Mutants of a minibinder against a DUF695 domain-containing protein

The target is a DUF695 domain-containing protein: MSDADESVSAMETPIAPESGDEEHAVIAHFRLASGGFGEADQRELVYEAEQAMAAAVEAADVGEVDGNEFGGGEAVVYAYGPDADALFKVMESTLRGLPFRPAHVVLRRGDGESRLDL

The starting binder is: MSKKKEYEIIRNRYFVRLRQYRKGRYLFEPLSEIVEKNFAKDDHSEEEKKIIKKVVEKLAKEFEPLVKKYKKEIKERKQ

Co-folded model of the target and the binder:
Amino acid sequence: MSDADESVSAMETPIAPESGDEEHAVIAHFRLASGGFGEADQRELVYEAEQAMAAAVEAADVGEVDGNEFGGGEAVVYAYGPDADALFKVMESTLRGLPFRPAHVVLRRGDGESRLDL
Amino acid sequence: MSKKKEYEIIRNRYFVRLRQYRKGRYLFEPLSEIVEKNFAKDDHSEEEKKIIKKVVEKLAKEFEPLVKKYKKEIKERKQ
């Protein structure tokens, strides 16, 4: 890498798949009214939704749901596959059913991202 | 929320990032960005931020061998 003098800080040299032909993603963001890490019942709703979407995505063979995050007043759910639109079609009803707002989805395709508010 | 639950949430977040990093799904070092971008925001009290920082530092040391291993694996794939 031309940044050999920057090898000490891997944060500044992203290790990413090549754009344009890489795996697509659906990344769902939900604002938690409680802030912080959210309340236990809020986290449980997200976890249950994640499990349902993971099963649906796997059954439809459109990819996989690969985790969740809580913090900073936000819940995030990640899914990956070859076609972000196919992923989202399977996930959409469950994502829209969660009661946390504002909420949006980032659809990451090989050539860029788009945002969809829920 | 109990201190044990907070620790588990932060640890889960790092596991998710580390797994994504290994798979090429996450662009940055798994641990450091989370502190900077998410836990420094105004949605945590100053006392809570201090606790989060200590937990993050402990987890960073705990996972350092795995991060180093996965960096090597990723580098070898791109050869």

All structures and outcomes here are computed predictions, and none has been tested experimentally.

Problem: How do R19Q and Q20A, both in helix 1, affect the starting binder?

Solution: The pair is predicted to be harmful. Binder Arg19 originally forms a salt bridge with target Asp66, while Gln20 hydrogen-bonds to that residue's backbone and rests against target Tyr78. The mutant cannot be placed reliably, so loss of these contacts is only a likely explanation.

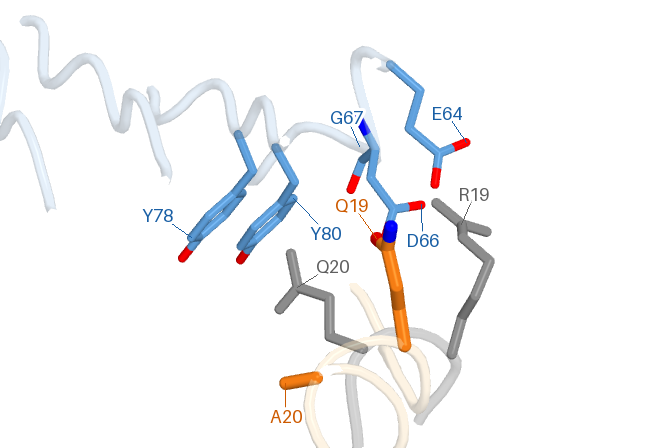
R19Q and Q20A overlaid on the earlier pose, with old side chains gray, new ones orange, and target residues, including Asp66 and Tyr78, blue. In every panel, a dashed line is a polar contact in that particular model; the description keeps to bonds found in a majority of the models.

Problem: What does N38L, in helix 2, do to the starting binder?

Solution: It is predicted to be very harmful. Binder Asn38 only grazes target Gly72, and the mutant's placement is uncertain, so the contacts do not explain the drop.

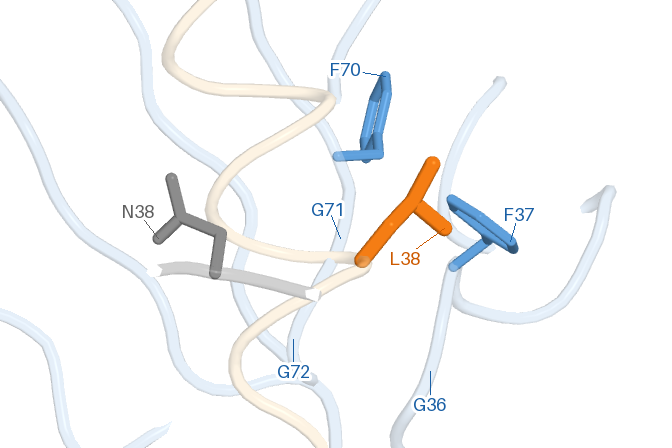
N38L overlaid on the earlier pose, near target Phe37, Gly71 and Gly72.

Problem: What follows from R19E in helix 1?

Solution: A harmful effect is predicted. No dependable binding arrangement emerges, but replacing the positive partner of target Asp66 with a negative one plausibly turns attraction into repulsion.

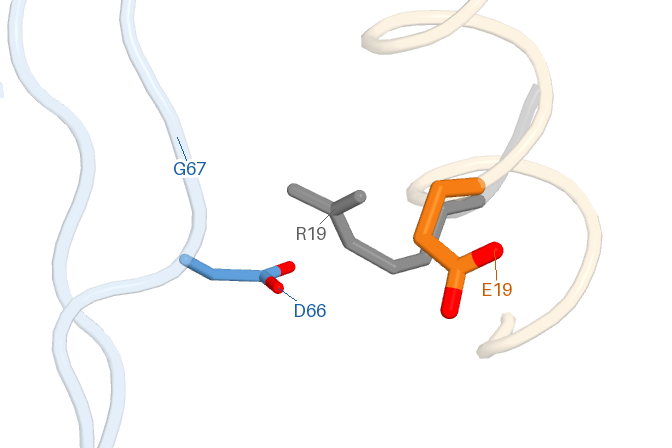
R19E with target Asp66 and Gly67.

Problem: How does E6N in helix 1 fare alongside the loop mutation D43Y?

Solution: This combination is predicted to be very harmful. Binder Glu6 lies against target Phe37, while binder Asp43 pairs with target Arg31, bonds backbone to backbone with Gly36 and touches Gly72 and Gly73. Tyrosine removes that charge and adds bulk, but the mutant's position is unclear and neither mutation can be blamed alone.

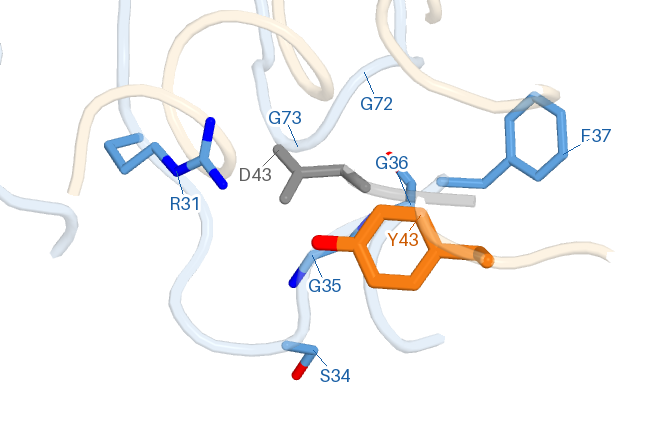
D43Y overlaid on the earlier pose, near target Arg31, Gly36 and Gly72.

Problem: What happens with K5E in helix 1 and Y26R in the following loop?

Solution: They are predicted to be very helpful, and this mutant becomes the best design so far. Neither old residue holds a steady target contact. Now binder Glu5 forms a salt bridge with target Arg43, and binder Arg26 hydrogen-bonds to target Tyr78. The binder shifts, losing hydrogen bonds from its Arg17 to target Tyr78 and its Lys78 to target Ala16. Either mutation could account for the gain.

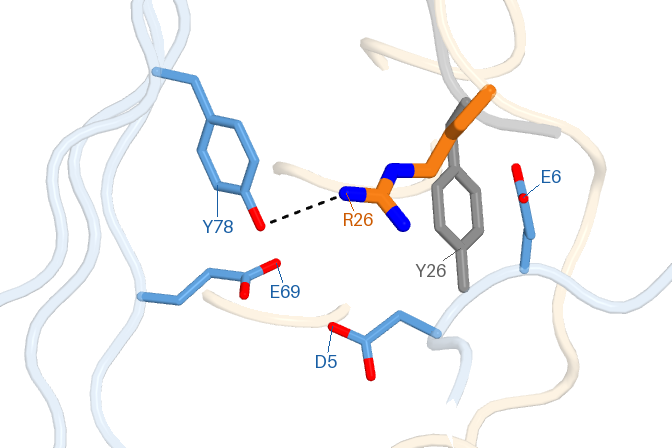
Y26R with target Glu69 and Tyr78.

Problem: How do Y21L in helix 1 and D42A in the loop after helix 2 change the best design so far?

Solution: Together they are predicted to be harmful. Binder position 21 has no lasting target contact either way. Binder Asp42, however, hydrogen-bonds to the backbone of target Gly36 and touches Gly72. Alanine does neither, which may explain the decline.

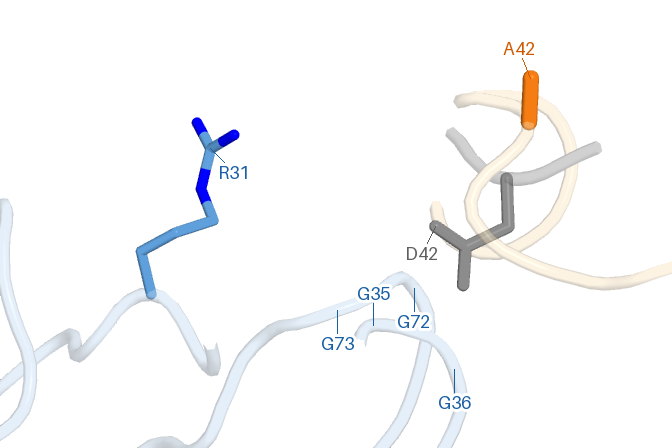
D42A with target Gly36 and Gly72.

Problem: What about D42S with R77D in helix 3?

Solution: The predicted effect is harmful. Serine also loses the contacts of binder Asp42, while position 77 stays disengaged. The aspartate thus seems useful, although neither mutant isolates it.

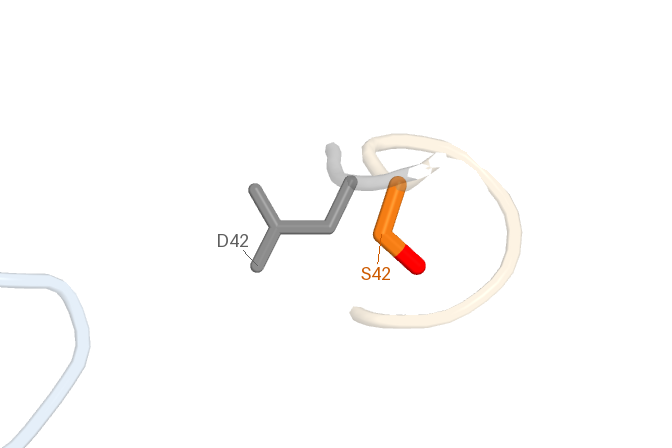
D42S with the old binder overlaid on the new pose and no target residue near enough to draw.

Problem: What comes of R25K in the loop after helix 1, plus E36A in helix 2?

Solution: These mutations are predicted to be harmful. Binder Arg25 forms salt bridges with target Glu23, Glu64 and Asp66. Lysine keeps only the first, a loss that a new backbone hydrogen bond to target Arg108 apparently cannot offset. Binder position 36 makes no stable contact before or after.

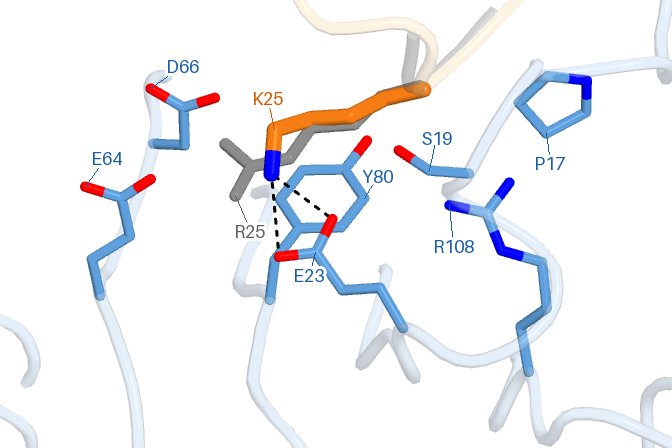
R25K with target Glu23, Glu64, Asp66 and Arg108.

Problem: How does E6I in helix 1 fare?

Solution: It is predicted to be helpful and is carried forward. Both side chains contact target Phe37, but nonpolar isoleucine probably suits the aromatic ring better than charged glutamate. As the binder shifts, its Phe39 settles against target Phe37 and Gly71, though its Lys41 loses a salt bridge with target Glu74.

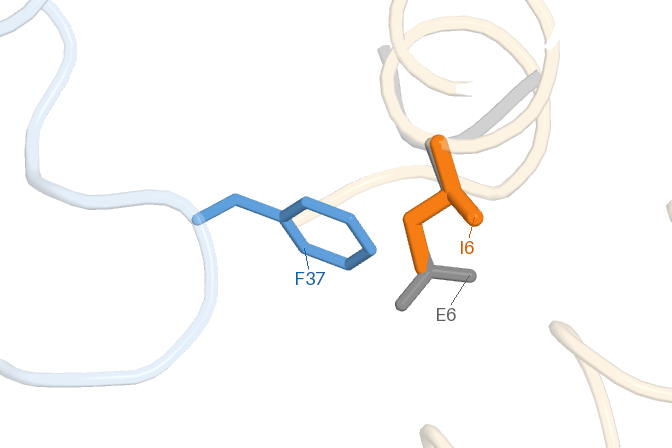
E6I with target Phe37.

Problem: What do the loop mutations R25K and D43S do together?

Solution: The prediction is that they are very harmful. Binder Lys25 loses the salt bridges to target Glu64 and Asp66. Binder Ser43 keeps the backbone bond with target Gly36 but has no charge to pair with Arg31. Both losses may contribute.

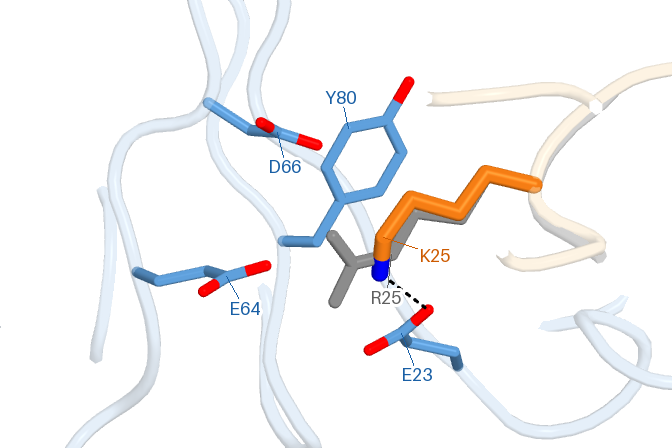
R25K with target Glu23, Glu64, Asp66 and Tyr80.

Problem: What is the effect of I9M in helix 1 with R25S?

Solution: It is predicted to be very harmful. Binder Ile9 nestles among target Phe37, Arg43 and Phe70, where flexible methionine might fit less well, and serine lacks the charge and reach of binder Arg25. The mutant's own contacts are too uncertain to confirm either idea.

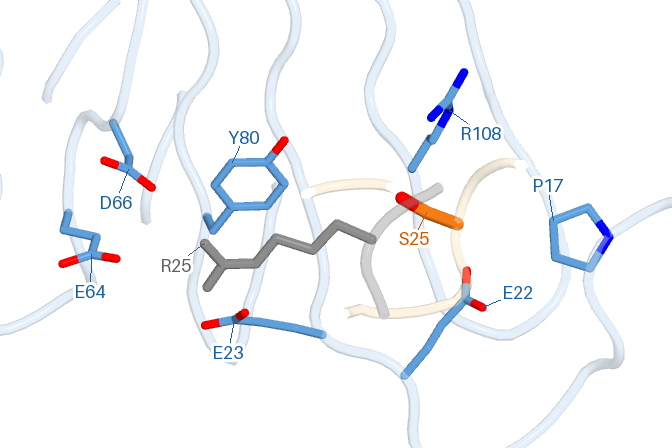
R25S with target Glu23, Glu64 and Asp66.

Problem: How does Q20S alone, in helix 1, compare with the best design so far?

Solution: A very harmful result is predicted. Binder Gln20 reaches the backbone of target Asp66 and leans on Tyr78, whereas serine, probably too short, merely brushes Asp66. The binder moves, and its Ile6, Ile9 and Asn12 lose contact with target Phe37, Phe70 and Asn68, respectively.

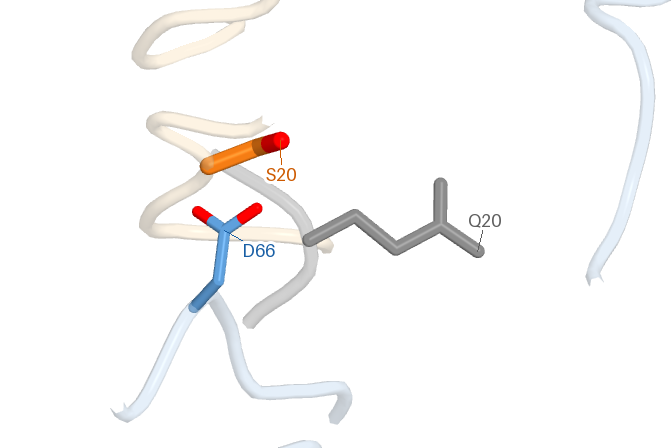
Q20S near target Asp66, with the old binder overlaid on the new pose.

Problem: What does R77F in helix 3 do?

Solution: It is predicted to be harmless, changing little, and is not kept. Binder Phe77 touches target Ile15 where arginine had no steady partner, but this nonpolar contact brings no evident advantage.

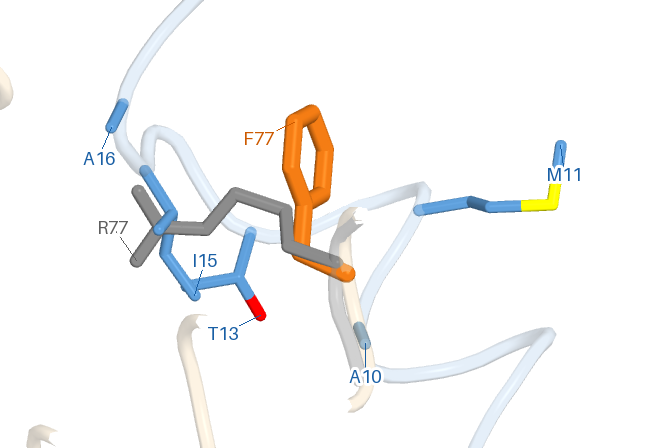
R77F near target Ile15, with the old binder overlaid on the new pose.

Problem: What happens with R25K by itself?

Solution: The mutation is predicted to be very harmful. Lysine retains target Glu23, Glu64 and Tyr80 as partners but loses the bridge to Asp66. Charge alone seems insufficient: arginine's broad guanidinium group can engage several carboxylates more readily than lysine's single amine.

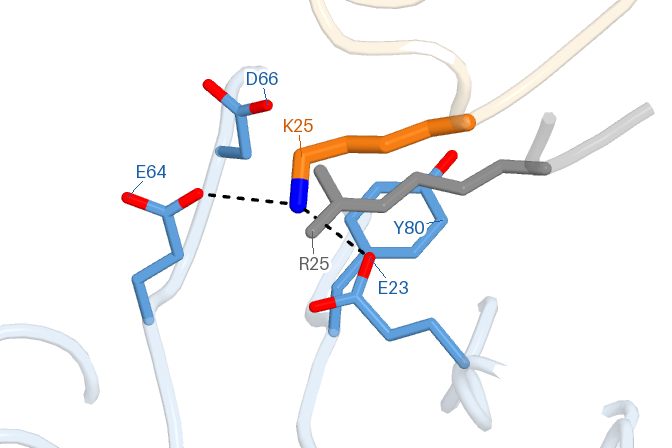
R25K beside target Glu23, Glu64, Asp66 and Tyr80.

Problem: How do R13N in helix 1 and N38L in helix 2 fare together?

Solution: They are predicted to be helpful, and both are kept. Binder Asn13 gives up a salt bridge with target Glu69 but still touches it and hydrogen-bonds to the backbone of Phe70. Binder Leu38 takes over from Phe39 against target Phe37 and Gly71, and binder Lys41 regains its bridge to target Glu74. Since N38L alone is very harmful in the starting binder, its effect appears to depend on the other mutations present.

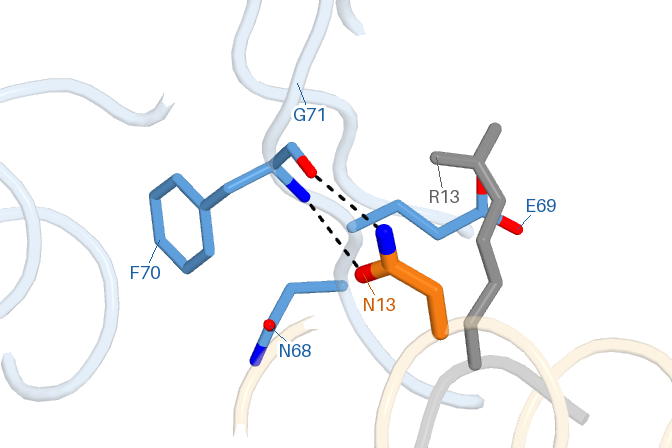
R13N with target Glu69 and Phe70.

Problem: What results from M1F at the binder's N-terminus and the loop mutation F28V?

Solution: The pair is predicted to be harmful. Binder Phe1 contacts target Phe37 as methionine does, and position 28 has no steady partner either way. Binder Lys37 replaces Lys41 in pairing with target Glu74. These contacts offer no clear cause.

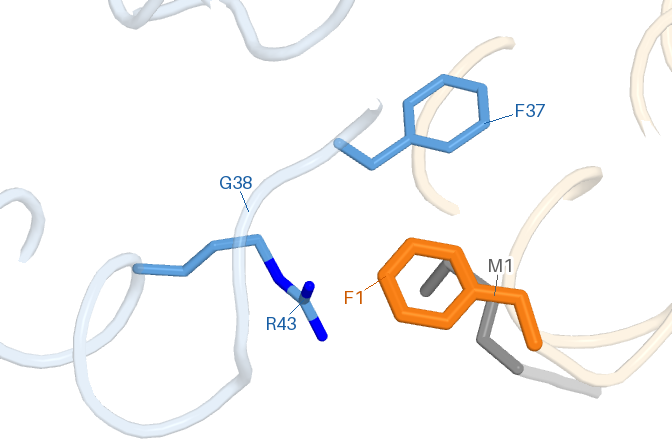
M1F with target Phe37 and Arg43.

Problem: How do E5D and N13T in helix 1 affect the design?

Solution: They are predicted to be harmless, with no real gain, and are not adopted. The shorter binder Asp5 loses the bridge to target Arg43, while binder Thr13 still touches target Glu69 but drops the bond to Phe70. Those two polar contacts may therefore be dispensable.

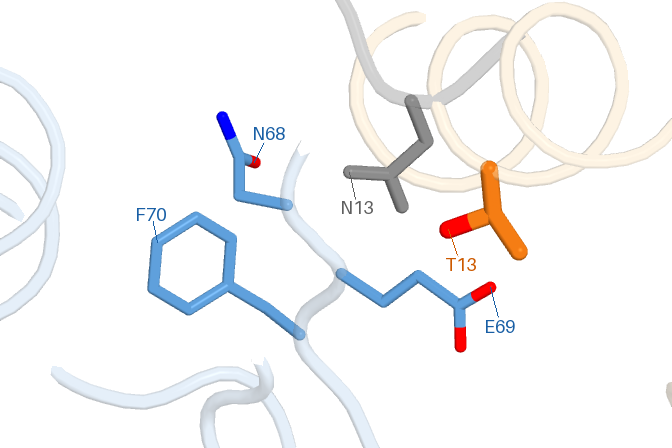
N13T with target Asn68, Glu69 and Phe70.

Problem: What do Q20V in helix 1 and K41Q in helix 2 do?

Solution: Their predicted effect is very harmful. The binder sits differently, with its Val20 bonding to target Asp66 only backbone to backbone and no longer touching Tyr78 or Tyr80. Binder Gln41 loses lysine's contacts with target Gly72 and Glu74. The result fits a need for glutamine at position 20, though K41Q may share the blame.

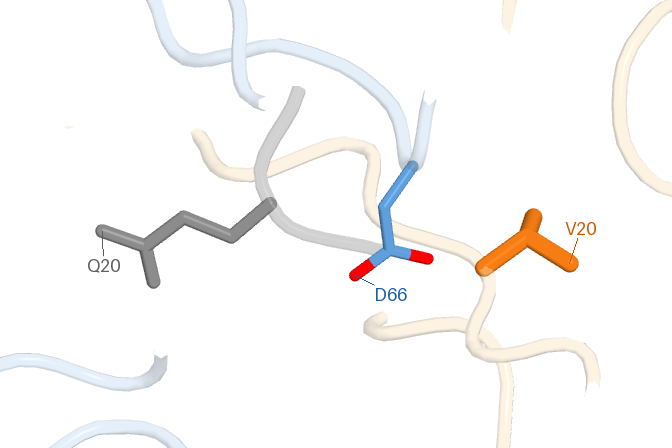
Q20V near target Asp66, with the old binder overlaid on the new pose.

The best design overall, predicted to be far better than the start, carries K5E, E6I, R13N, Y26R and N38L: MSKKEIYEIIRNNYFVRLRQYRKGRRLFEPLSEIVEKLFAKDDHSEEEKKIIKKVVEKLAKEFEPLVKKYKKEIKERKQ

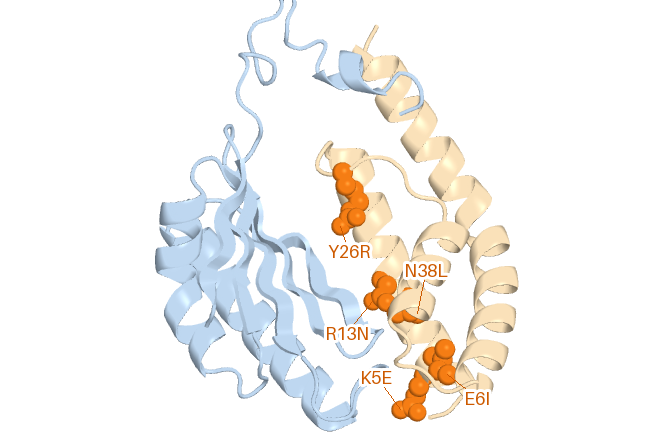
The final complex, with the target pale blue, the binder pale orange and side chains that differ from the start as orange spheres.

The predictions favor a binder that meets the target's acidic Glu23, Glu64 and Asp66 with positive side chains: Arg25 above all, supported by Arg19 and Lys23. Beside them, binder Gln20 supplies a long polar side chain that reaches the Asp66 backbone. Around target Phe37 they favor nonpolar residues, most clearly binder Ile6, alongside Ile9, Ile10 and, in this context, Leu38. Binder Glu5 and Arg26 help as a pair, facing target Arg43 and Tyr78, although the Glu5 salt bridge seems optional. Binder Asp42 and Asp43 appear worth keeping near target Gly36 and Arg31, on evidence from double mutants only. The changes to avoid are lysine at binder position 25, a negative charge at 19 and a shorter side chain at 20.